# Swapping side chains on a minibinder for a peptidylprolyl isomerase

How does a small helical protein grip a pocket built to hold a short stretch of peptide? The site on this target, a peptidylprolyl isomerase, mixes aromatic and aliphatic side chains with charged groups and exposed backbone. A binder has to match that shape while making up for the hydrogen bonds that polar groups lose as water leaves.

Target sequence: MGVNVEVLSPGDGQTYPKTGQTVVVHYTGTLANGKKFDSSRDRGVPFKFKIGKGEVIKGWDQGVAQMCVGERARLTCPPEVAYGPRGHPGVIPPNATLIFDVELLKVE

Starting binder, 76 residues: SEEQRRIRRRIIKIAIRMLVLGTLQERYLRELEELVERVDGSRRAVELFELILRAFPDMSSRNRRRVERLIRKLRR

Here is the predicted structure of the unmutated complex.
């Protein structure tokens, strides 16, 4: 029971992030009903985080670790790697699956 | 005012992003601290920051106090 990673566009097949490295991504997040809730692409500014350090939800730490530079993938994050049975009332429903279209731009 | 509504929407977007991505980045906290000085308050933002306090139980005492200050400044 973990993140599902579906490749949408291949990357370089060689450059994979290692725990503790800063990854630079663009993403678009949607609820299971298809409604967009956030997008770095709309902002024009990529999002950066240190992978494997719990700086983001488990689905991202696990899913982006499987991606190489240049890859675009759909990450399907079931509640076990997101916010579980509680969610965040008013923001994320209980037992929510979150879907992210993620592009790994580089590793710094 | 129009500027205050724009700033409130920015505060809310940052808070939602933090909750959705599960992230408590220093740059977000710094930006929020600046933005809350420019508005008279926001009930929705207070609700979101109260959720953030619960969503990050392992946050540092320093960052917990920063979020608590954001709540106090927005409660009007």
């Amino acid at each position: 029971m973990g993140v599902n990673v579906e490749v949408l566009s291949p990357g370089d097949g060689q450059t994979y992030p290692k725990t503790g490295q800063t990854v630079v991504v663009h993403y678009t997040g949607t609820l299971a009903n298809g409604k967009k809730f956030d997008s770095s692409r709309d902002r024009g500014v990529p999002f950066k985080f240190k992978i494997g350090k719990g700086e983001v939800i488990k689905g991202w730490d696990q899913g982006v670790a499987q991606m190489c530079v240049g890859e675009r993938a759909r990450l399907t994050c079931p509640p076990e790697v997101a916010y579980g049975p509680r969610g965040h009332p008013g923001v994320i429903p209980p037992n929510a699956t979150l879907i992210f279209d993620v592009e790994l731009l580089k590793v710094e | 005012s129009e500027e205050q509504r724009r700033i409130r929407r920015r505060i809310i977007k940052i808070a939602i992003r933090m909750l959705v991505l599960g992230t408590l980045q220093e740059r977000y906290l710094r930006e929020l601290e600046e933005l809350v000085e420019r508005v008279d308050g926001s009930r929705r933002a207070v609700e979101l920051f109260e959720l953030i306090l619960r969503a990050f139980p392992d946050m540092s005492s320093r960052n917990r106090r920063r979020v608590e200050r954001l709540i106090r400044k927005l409660r009007r």

All structures and changes in binding described here are predictions, not measurements.

At the start, the end of the binder's first helix presents L19, V20 and L21 to the target, while its R17 forms a salt bridge with target D38. The loop that follows adds hydrogen bonds through binder G22, T23 and Q25. Each mutant is made from the best design so far and compared with it, and swaps always name binder residues.

## A55G

Q: What happens when A55G removes a methyl group from helix 3?

A: The mutant ranks about the same and is not kept. Alanine and glycine both only graze target H88. Binder L19 loses its contact with target V91, at no evident cost.

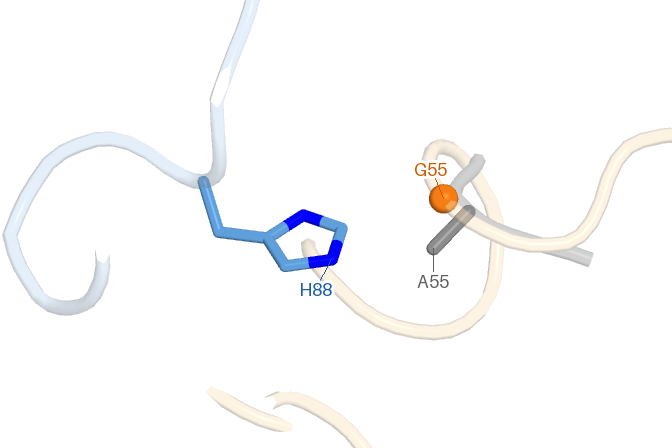
A55G beside target H88, with the old side chain in gray, the new one in orange and the target in blue. Throughout, dashed lines are the polar contacts of just the one model drawn; the discussion ignores those that don't recur across predictions.

## T23S

Q: How does T23S, in the loop after helix 1, fare?

A: It ranks worse. Threonine rests against target F47 and hydrogen-bonds to the backbone of target E55. Serine retains the hydroxyl without the methyl, but this mutant cannot be placed reliably, so its contacts are unknown.

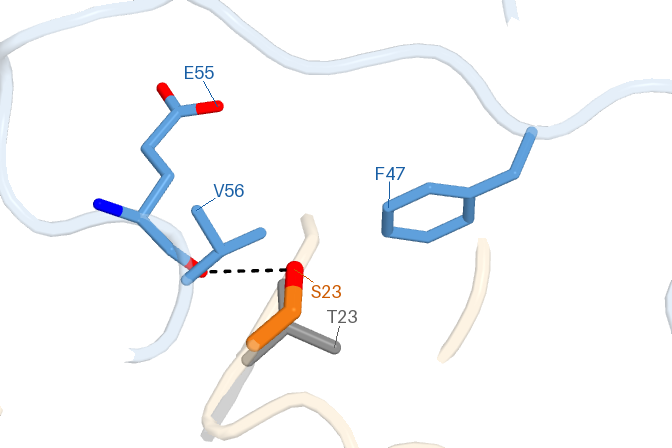
T23S with target F47, E55 and V56.

## V20R

Q: What does V20R, a positive charge near the end of helix 1, do?

A: The design ranks far worse, with no dependable bound structure. Valine lies against target F37, I92 and F100, and burying a charge among these nonpolar groups is probably costly.

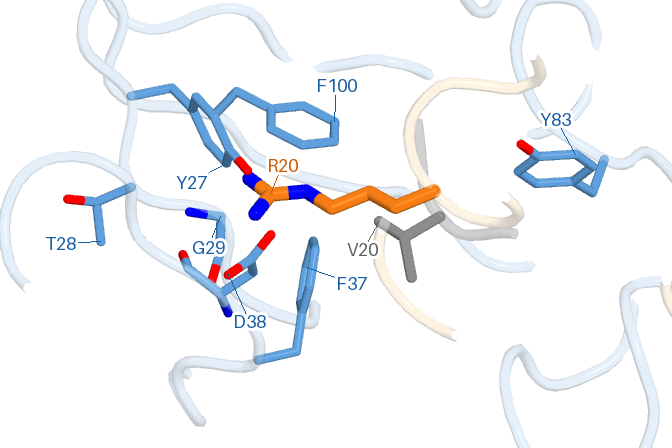
V20R laid onto the earlier design's pose, near target Y27, F37, D38, Y83 and F100.

## I16L/R44F

Q: How do I16L in helix 1 and R44F in helix 3 act together?

A: The ranking hardly moves, and neither swap is kept. Leucine settles against target V91, which isoleucine only brushes, while binder L19 loses that contact. Phenylalanine gives up arginine's hydrogen bond to the backbone of target G90 and finds no lasting partner. Gains and losses may cancel.

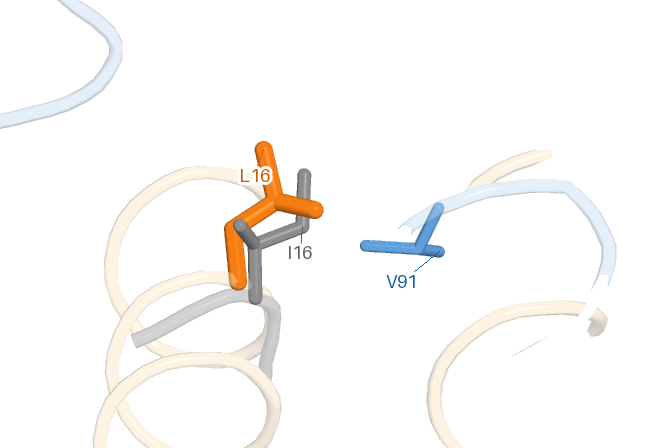
I16L next to target V91.

## V20F

Q: What follows when V20F puts an aromatic ring in place of valine?

A: This mutant is predicted to bind far more tightly and becomes the best design so far. Phenylalanine keeps the contacts with target F37 and I92 and the backbone hydrogen bond to target Y83. It leaves target F100 but reaches target L31, V91 and L98. Elsewhere, binder L51 meets target V91, and binder R44 loses its bond to target G90. The ring seems to fill hydrophobic space that valine leaves empty.

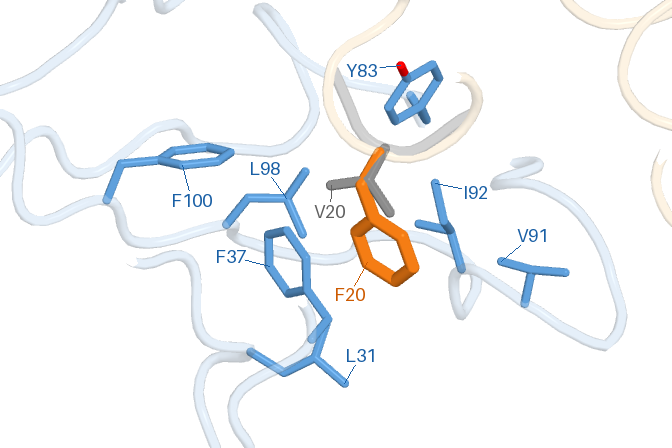
V20F among target L31, F37, Y83, V91, I92, L98 and F100.

## R17G/Q25L

Q: What is the effect of replacing two polar side chains through R17G/Q25L?

A: Predicted binding is much weaker. Glycine loses the salt bridge to target D38 and the packing against target R43, though it also removes a positive charge near that arginine. Leucine still touches target F47 but lacks glutamine's hydrogen bond to the backbone of target K48. Either swap, or both, could be responsible.

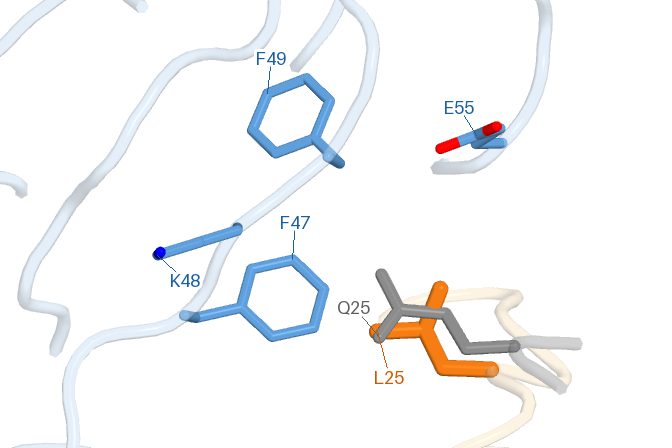
Q25L with target F47, K48, F49 and E55.

## R17E/F20H

Q: How does the design respond to R17E/F20H, a reversed charge and a smaller ring?

A: It ranks far worse, and its position on the target becomes uncertain. Glutamate would face the like charge of target D38, and histidine would bring polar atoms into phenylalanine's greasy surroundings. Their effects cannot be separated here.

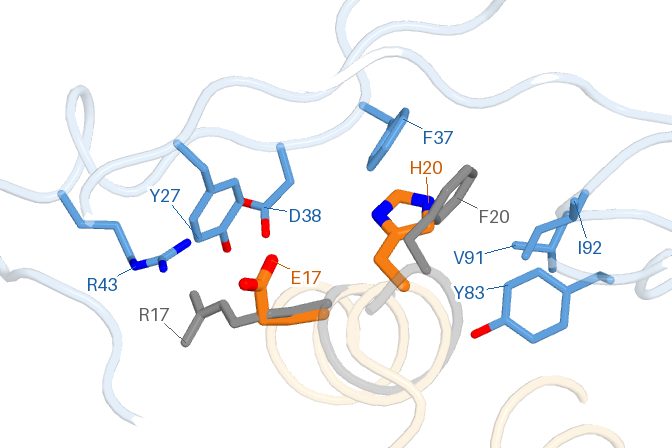
R17E/F20H laid onto the earlier design's pose, near target F37, D38, R43, V91 and I92.

## T23S with F20

Q: What does T23S do now that the binder carries F20?

A: Again it ranks worse. This time the contacts are interpretable: serine holds the hydrogen bond to the backbone of target E55 but loses the packing against target F47. That points to threonine's methyl group as useful.

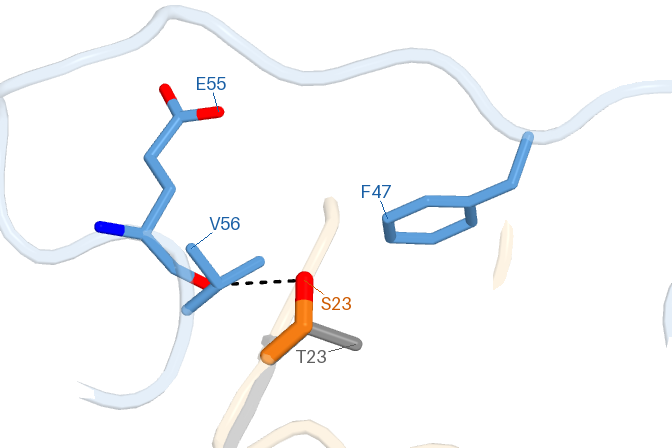
T23S near target F47, E55 and V56.

## L70M

Q: What comes of L70M, a swap in helix 4?

A: The mutant ranks better, and M70 is carried forward. Neither leucine nor methionine makes a persistent contact with the target, so the contacts do not explain the gain.

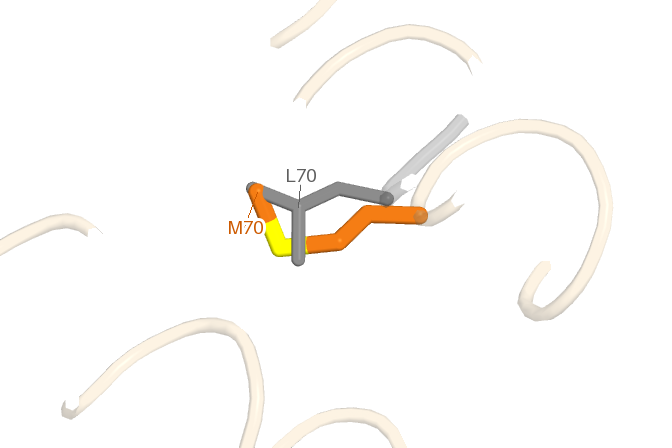
L70M, with no target residue close enough to be drawn.

## T23S with F20 and M70

Q: And how does T23S fare once binder M70 is also present?

A: Weaker binding is predicted once more, so threonine stays. Serine again bonds to the backbone of target E55 without resting on target F47, which supports the same reading.

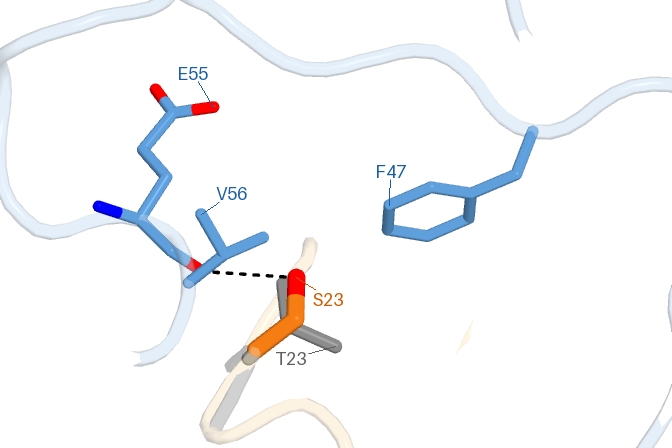
T23S beside target F47, E55 and V56.

## F20V

Q: What if F20V restores the starting residue?

A: The result ranks far worse. Valine regains target F100 but gives up target L31, V91 and L98, and binder L51 comes away from target H88 and V91. The swap in both directions thus favors the ring, which may also help seat helix 3.

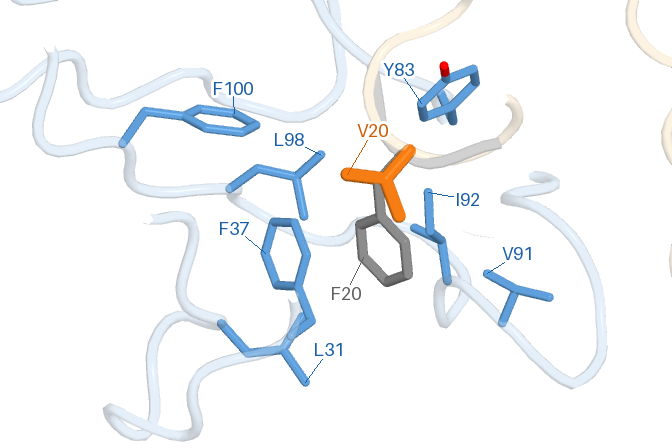
F20V among target L31, F37, V91, I92, L98 and F100.

## R27Q

Q: Does removing a charge from helix 2 with R27Q change anything?

A: Predicted binding is about the same, and the swap is left behind. Arginine only skims target F47 and K48, and glutamine has no regular contact, so there seems to be little to lose.

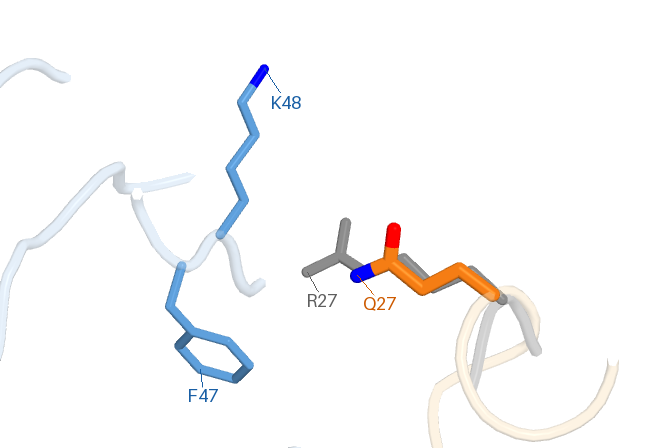
R27Q with target F47 and K48.

## Y28M/A55G

Q: What happens when Y28M in helix 2 is paired with A55G?

A: The pair ranks better, and both swaps enter the best design so far. Methionine lies against target F47, as tyrosine does. Alanine at this stage packs against target H88, which glycine hardly reaches. A55G alone makes little difference in the starting design, which hints at Y28M as the cause, but the background has changed and the contacts show no clear reason for the gain.

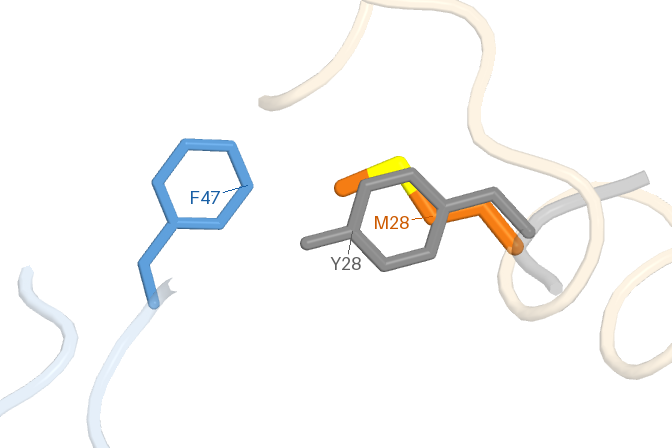
Y28M against target F47.

## Q25Y

Q: How does an aromatic residue in the loop, Q25Y, perform?

A: It ranks far worse and yields no trustworthy bound arrangement. Glutamine both touches target F47 and hydrogen-bonds to the backbone of target K48. Tyrosine may be unable to reproduce that bond, which is also missing with leucine in R17G/Q25L.

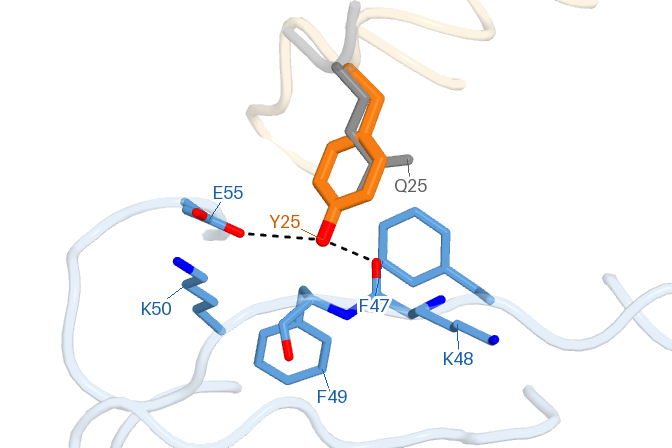
Q25Y with target F47, K48, F49, K50 and E55.

## F20S/L21N

Q: What do the small polar side chains of F20S/L21N bring?

A: This mutant is predicted to bind far more weakly, with no clear placement. Binder L21 ordinarily nestles among target Y27, F47, W60 and F100, next to the hydrophobic patch that binder F20 covers. Serine and asparagine probably suit these surfaces poorly, though the share of each is unknown.

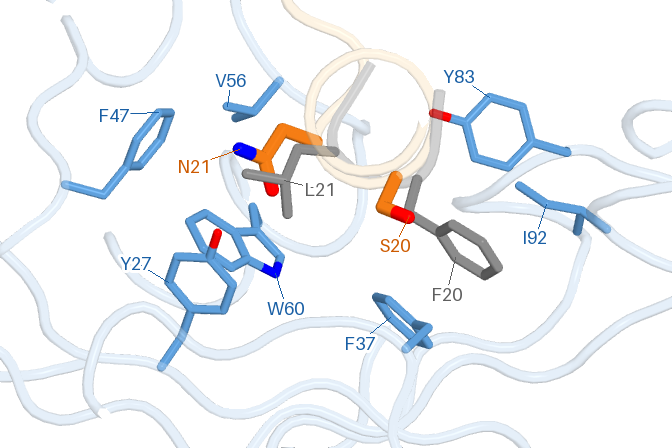
F20S/L21N laid onto the earlier design's pose, near target Y27, F37, F47, W60 and I92.

## L19K/F20I

Q: Where does L19K/F20I, a lysine beside a branched aliphatic residue, rank?

A: It ranks far worse, and its contacts cannot be assigned with confidence. Lysine would put a charge where leucine leans on target H88 and V91. Isoleucine, like valine, may lack phenylalanine's reach. Neither swap is tested alone.

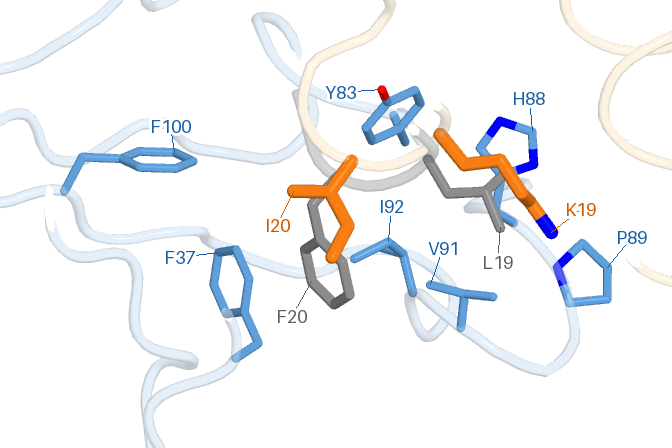
L19K/F20I with target F37, Y83, H88, V91 and I92.

## G22L

Q: What results when G22L adds a side chain just after helix 1?

A: Much weaker binding is predicted, without a reliable structure for the complex. Glycine's backbone hydrogen-bonds to target Y83. Leucine may crowd this close approach or resist a turn that glycine takes easily.

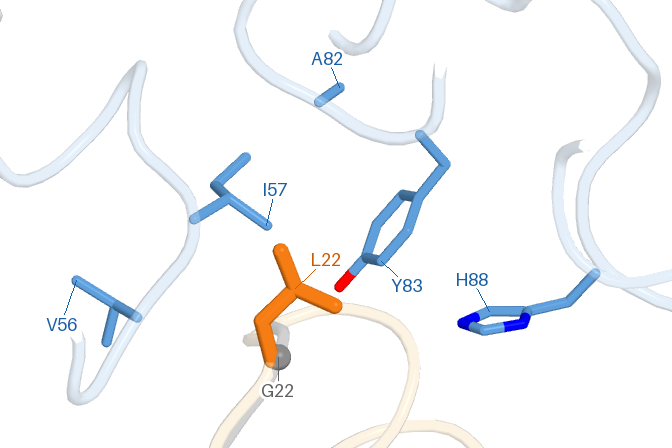
G22L laid onto the earlier design's pose, near target V56, I57, A82, Y83 and H88.

## V20F/Y28M/A55G/L70M

The best design overall carries these four swaps. It ranks far better than the start, and its interface is predicted with confidence.

Final sequence: SEEQRRIRRRIIKIAIRMLFLGTLQERMLRELEELVERVDGSRRAVELFELILRGFPDMSSRNRRRVERMIRKLRR

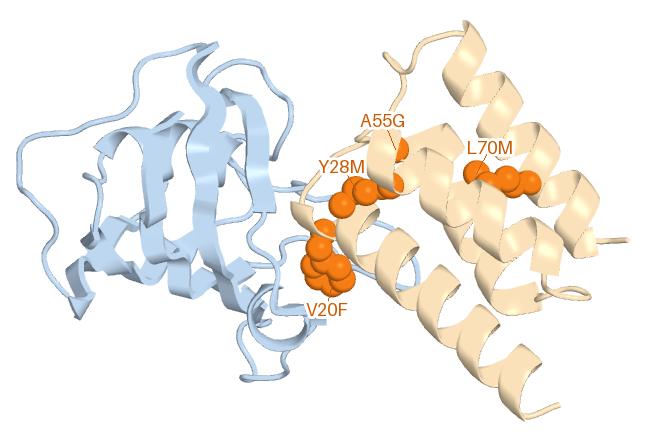
The final complex, with the target in pale blue, the binder in pale orange and side chains that differ from the start as orange spheres.

The predictions favor a hydrophobic center at binder positions 19 to 21. Phenylalanine at 20 has the clearest support, reaching target L31, V91 and L98 where valine does not. Binder L21 sits in the target's aromatic pocket and pairs its backbone with that of target I57, while binder L19 and L51 cover target H88 and V91. The case for these leucines is less direct, since none is swapped alone.

Around that center, the predictions favor glycine at binder position 22 and side chains that combine packing with a polar bond: threonine at 23, glutamine at 25 and, on the evidence of paired swaps only, arginine at 17. Methionines at 28 and 70 accompany better rankings for reasons the contacts leave open. The changes to avoid are charged, polar or smaller residues in the hydrophobic center, bulk at 22, loss of the methyl at 23, and swaps that give up the bonds to target D38 and the backbone of target K48.